Reading a minibinder's interface with an Alcaligenes faecalis ATPase

The starting design is a helical, 92-residue minibinder that meets an ATPase from Alcaligenes faecalis mainly through its second and third helices and the loop between them. The structures and binding effects described here are model predictions, not experimental findings.

Target sequence: MHSFVLISGCSGGGKSTLLAELQKRGHTVIQEPGRRIVQEQLAIQGSALPWLDLEAFLQEALKIAQTDYVTAAQDGSWVFFDRGLIDAAAALQELRGHPLLEAVSRAYPYHPRVFLTPPWPQIYKQDPERRHDINAALHEYERLTRIYPLLGYQVSILPKTTVQKRADFVLNTLGTTAPYKERKAVKKGCQP

Starting binder: MSEIDVPFSELAEALEQEDLTLEELKELLKKYNTAFIEYFIKLIEEEDIDLMDAAWELYHNPHFRKANRALRKYFKSKGLSKEEFKEFLRSL

The binder's F36, I37, F40 and L58 gather around target W51. Its loop residue D50 forms salt bridges with target K15 and R83, and its M52 nestles among target P33, F57, A61 and A88. Every substitution is in the binder, and each trial is compared with the incumbent, the best design so far.

Trial 1 makes A55→G, L58→Q and L92→P, and the modelled complex seems far more loosely bound. Glycine gives up alanine's fit against target P50 and F57, polar glutamine leaves target P50 and W51, and the pose shifts. Position 92 hardly participates, so lost nonpolar contact is the likelier cause.

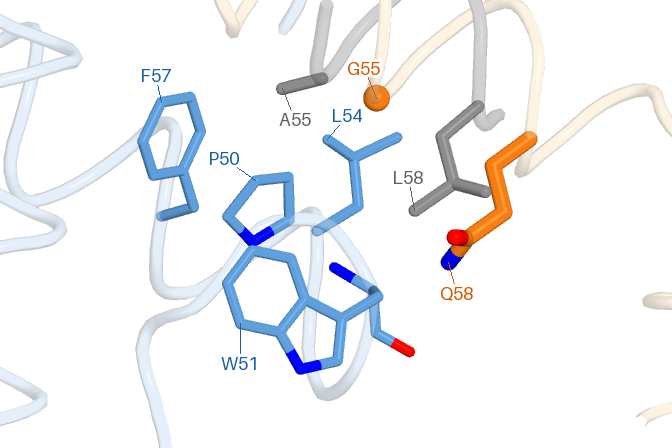
A55→G and L58→Q near target P50, W51, L54 and F57, with old side chains gray, new ones orange and target residues blue. The close-ups each come from a single predicted structure, whose polar contacts are dashed; the text counts only contacts that most of the models share.

With I37→V, D50→E and Y59→D in trial 2, the binder is predicted to bind far less tightly. V37 keeps its partners, and E50 keeps its salt bridges. D59, however, loses target L95 and brings a negative charge near target E94, a plausible penalty.

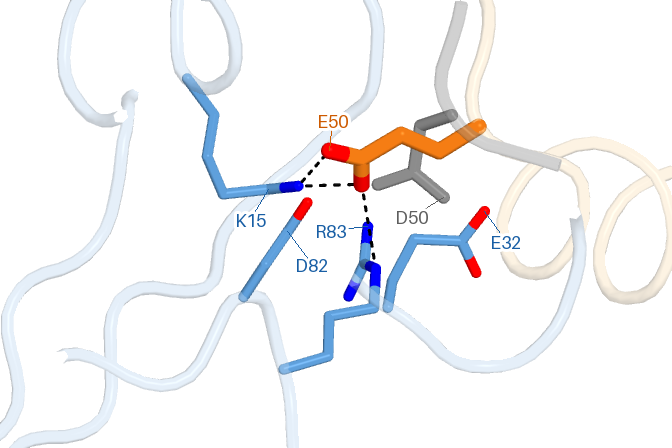
D50→E beside target K15, E32, D82 and R83.

Trial 3 combines E47→Q, A55→F and Y59→L, and predicted affinity is much lower. Q47 gains backbone hydrogen bonds around target R130, but F55 trades target P50 and F57 for L54, L59 loses target L95, and the pose shifts. Phenylalanine may be too bulky for alanine's niche.

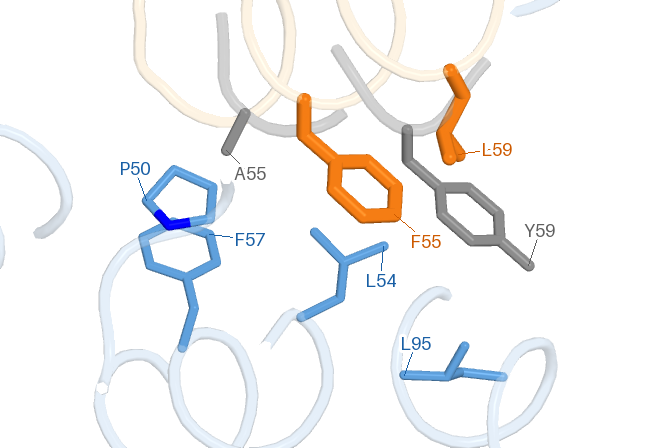
A55→F and Y59→L near target P50, L54, F57 and L95.

Trial 4 introduces W56→F and R90→E, and modelled binding moves upward. The smaller ring at 56 keeps target R143 and exchanges A91 and E94 for R83, D87 and E140. E90 adds target G46 to its contact with S47. Either could be responsible, and both carry forward in the new incumbent.

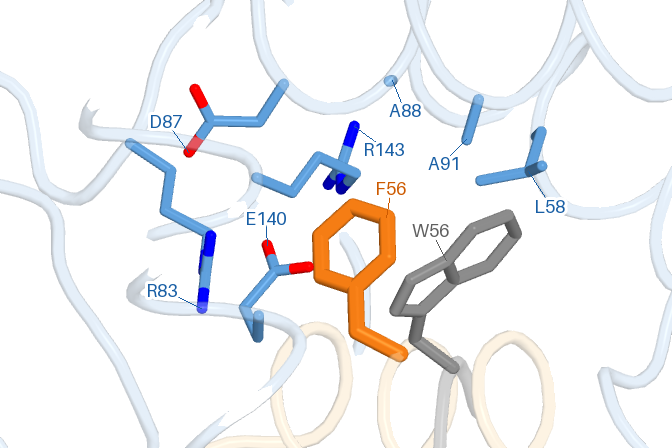
W56→F among target R83, D87, A91, E140 and R143.

For trial 5, with N33→H, F36→M and I44→E, we'd expect stronger binding than the incumbent's. H33 retains the hydrogen bond to target W51 and now rests against it, while M36 preserves its own contact there. E44 gives up target V38 but forms a salt bridge with R35, which may outweigh its nearness to the target's acidic E32. Credit cannot be divided, and all three carry forward. In this new incumbent, binder F56 lies against target A91, E94 and R143.

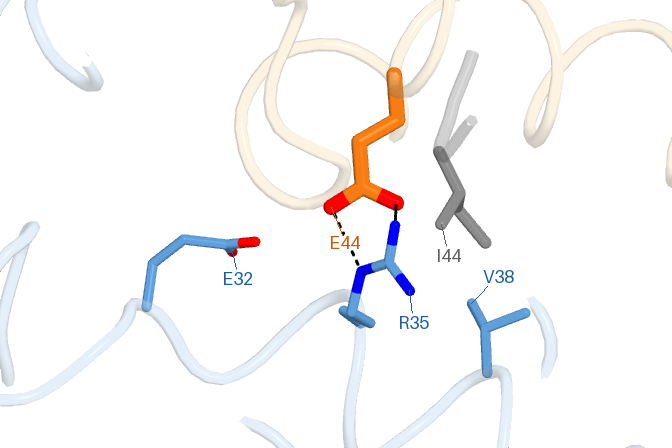
I44→E near target E32, R35 and V38.

In trial 6, the E3→Q, F40→Y and L58→V variant is predicted to bind far less strongly. Q3 reduces a salt bridge with target R131 to a hydrogen bond. Y40 loses target P50, and the shorter V58 loses W51 and only grazes P50, suggesting poorer cover of this nonpolar patch.

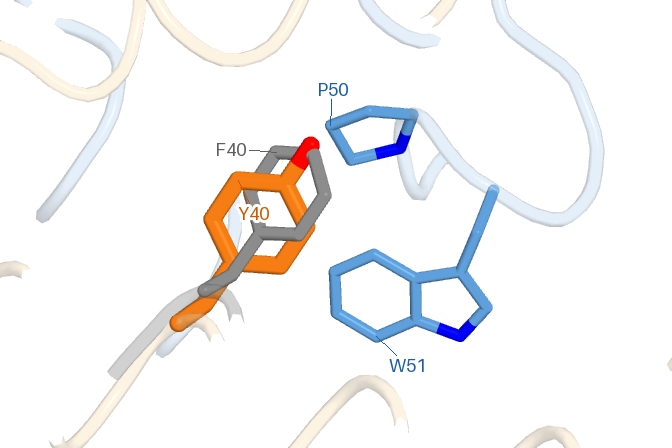
F40→Y beside target P50 and W51.

With E3→D, E44→A and E90→F in trial 7, the modelled complex seems more loosely bound. D3 no longer reaches target R131, and A44 touches target R35 without pairing with its charge. F90 moves from target S47 toward Q45. The lost salt bridges offer the simplest explanation.

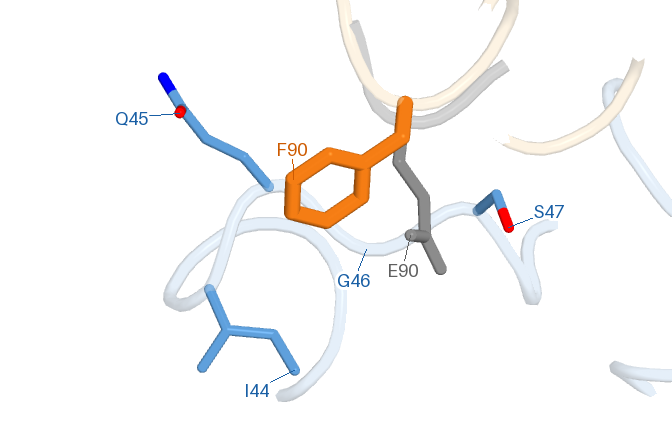
E90→F near target Q45, G46 and S47.

Trial 8 pairs F56→L with K86→F, and the binder is predicted to bind less tightly. L56 keeps target A91 but exchanges E94 and R143 for E140, while F86 puts a nonpolar ring against the target's acidic D53. Either change could carry the cost.

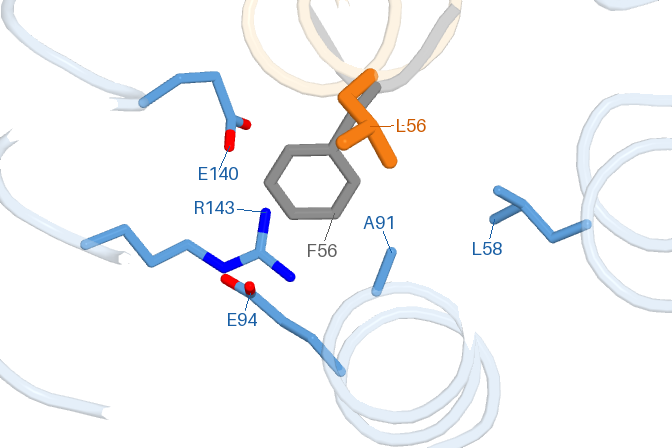
F56→L near target A91, E94, E140 and R143.

Trial 9 makes Y32→V and F56→Y, and computed affinity is about the same, so the incumbent stays. V32 loses tyrosine's contact and hydrogen bond with target W51, while Y56 gains hydrogen bonds to target H139 and R143. The effects may cancel, or both may be small.

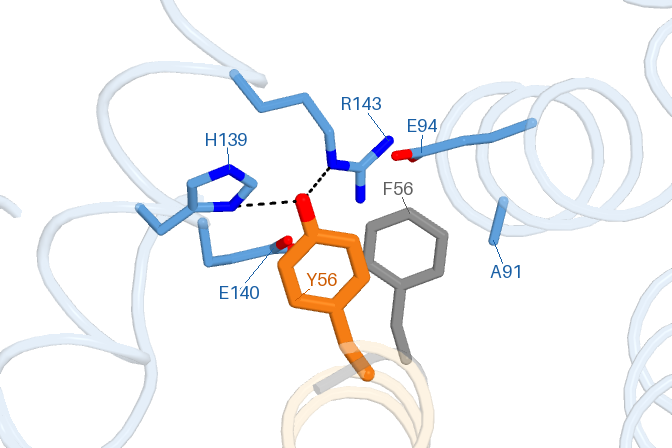
F56→Y near target H139, E140 and R143.

After E45→Q, F56→L and E57→Y in trial 10, modelled binding moves neither clearly up nor down, and nothing is carried forward. Position 45 stays off the target, and L56 repeats its contacts from trial 8. Y57 surrenders a hydrogen bond to target H132 but lies along D133, A136 and A137. Either that compensates for leucine, or leucine costs little.

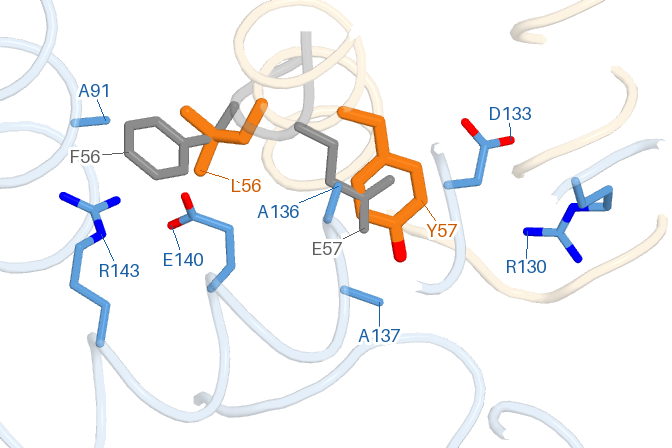
E57→Y and F56→L near target A91, D133, A136, A137 and E140.

For trial 11, with E45→Q and H60→S, we'd expect weaker binding. Position 45 again makes no lasting contact. The small S60 loses histidine's contact with target H139, and binder D50 loses its hydrogen bonds to target S11. Since Q45 was tolerated in trial 10, serine is the likelier cause.

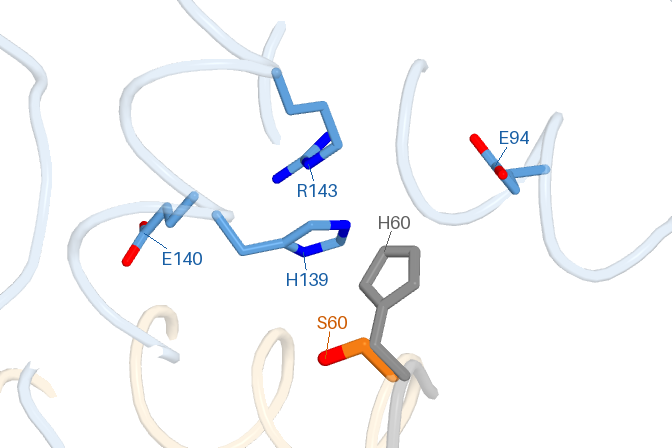
H60→S near target E94, H139, E140 and R143.

In trial 12, the E47→D and L58→V variant is predicted to bind less strongly. The incumbent's E47 forms a salt bridge with target R130 and hydrogen bonds to the backbone of R131 and H132. The shorter aspartate manages only a salt bridge with R131, and V58 again misses target W51. Reach may matter at both positions.

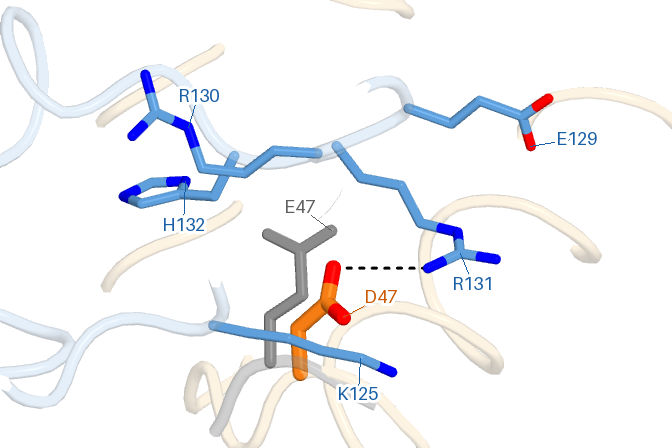
E47→D beside target R130, R131 and H132.

With E47→R and F64→K in trial 13, the modelled complex seems much more loosely bound. R47 replaces that polar network with a positive charge near target R130, where repulsion is likely. K64 still touches target W51 but loses L54, and its charge probably suits that nonpolar surface poorly.

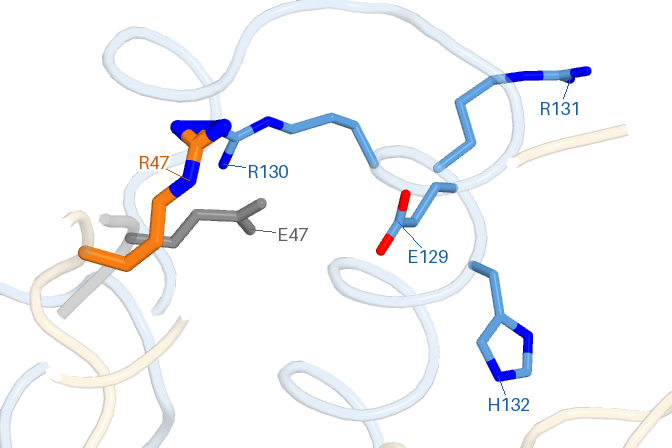
E47→R beside target E129, R130, R131 and H132.

Trial 14 combines H33→N, F40→V and H60→Y, and the binder is expected to bind far less tightly. N33 keeps the hydrogen bond to target W51 but loses the close fit. Y60 leaves target H139 to hydrogen-bond with E94. V40, like tyrosine earlier, loses target P50, hinting that phenylalanine's particular shape matters.

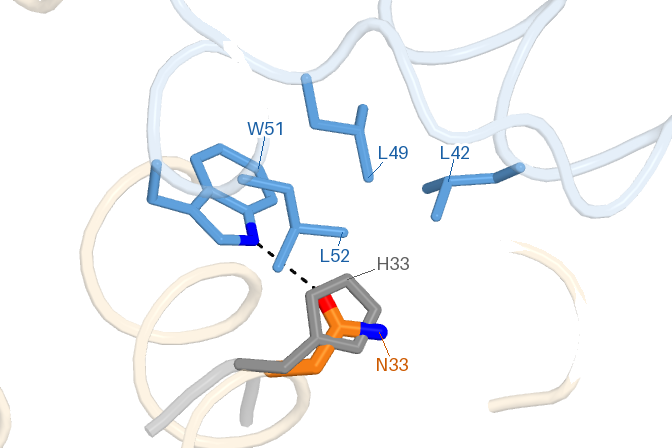
H33→N near target L42, L49, W51 and L52.

Trial 15 makes M36→L, M52→R and D53→H, and predicted affinity is much lower. L36 still meets target W51. R52 abandons most of methionine's pocket and comes near the positive target R83, although it pairs with E140. H53 gains hydrogen bonds to target H132 and E140 but loses the salt bridge to R83. The emptied pocket and altered charges probably both hurt.

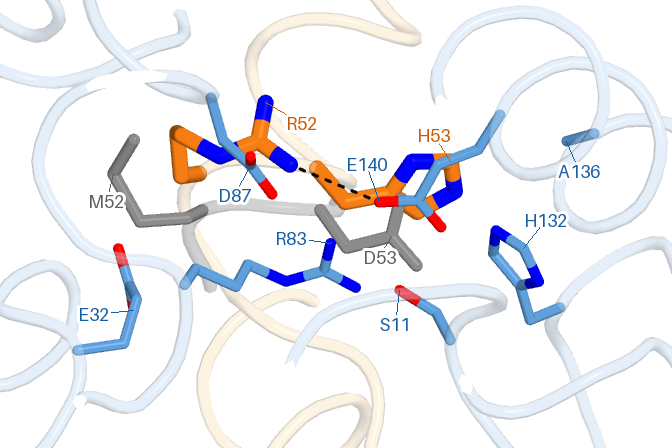
M52→R and D53→H near target S11, R83, H132 and E140.

After L58→M and Y59→L in trial 16, modelled binding holds about level, and the incumbent remains. Methionine reaches both target P50 and W51, unlike glutamine or valine. L59 loses a hydrogen bond to the backbone of target E94 but keeps L95 and adds L54 and A91. Its tolerance here suggests that leucine was not the main problem in trial 3.

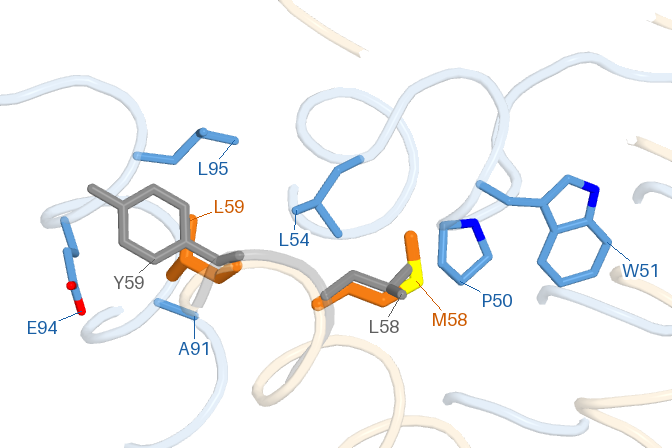
L58→M and Y59→L near target P50, W51, L54, A91, E94 and L95.

For trial 17, with L43→N, E44→Y and E90→Y, we'd expect far weaker binding. N43 loses target H132, Y44 touches target R35 without a salt bridge, and Y90 keeps target S47 but loses G46. As in trial 7, both glutamates go together, so their contributions cannot be separated.

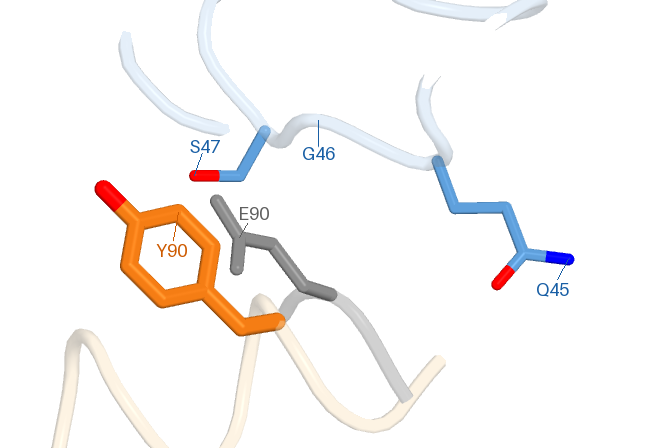
E90→Y near target Q45, G46 and S47.

In trial 18, the L43→P and H60→F variant is predicted to bind less strongly. F60 still touches target H139, whereas P43 loses target H132. Proline may also distort the second helix, which would fit the loss of contact between binder I37 and target W51, and between binder F40 and target P50.

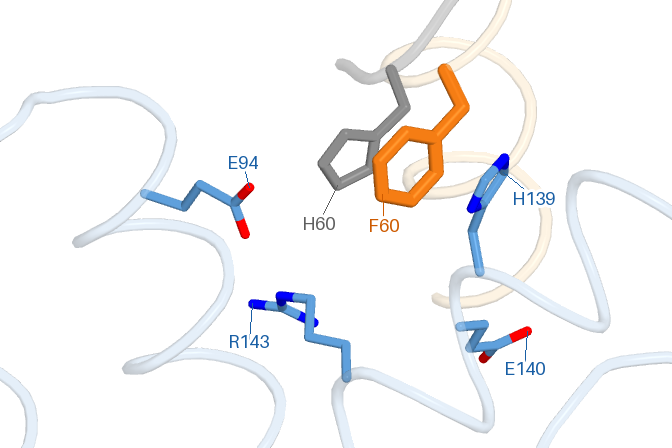
H60→F near target E94, H139, E140 and R143.

The best design overall comes from trial 5. It carries N33→H, F36→M, I44→E, W56→F and R90→E, has a confidently modelled interface, and is predicted to bind more tightly than the start.

Final binder: MSEIDVPFSELAEALEQEDLTLEELKELLKKYHTAMIEYFIKLEEEEDIDLMDAAFELYHNPHFRKANRALRKYFKSKGLSKEEFKEFLESL

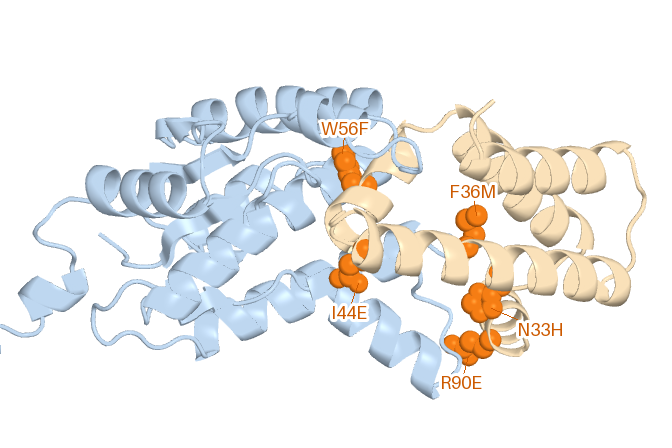
The final complex, with the target pale blue, the binder pale orange and side chains that differ from the start as orange spheres.

The predictions favor a binder that covers the target's nonpolar patch around P50 and W51, using phenylalanine at 40, leucine or methionine at 58 and a small alanine at 55, supported by H33, M36, I37 and F64. They favor methionine at 52 in the pocket by target F57, and tyrosine or leucine at 59 against target L95. Binder position 56 suits phenylalanine and tolerates tyrosine, while L43 and H60 are best kept beside target H132 and H139.

The target's basic residues appear to want acidic partners: binder E3 for R131, E44 for R35, E47 for R130, D50 for K15 and R83, and D53 for R83. The predictions argue against shortening the glutamates, placing arginine at 47 or 52, aspartate at 59, proline at 43, or polar groups against the nonpolar patch. Because every trial changes several residues, these preferences are inferences from combinations.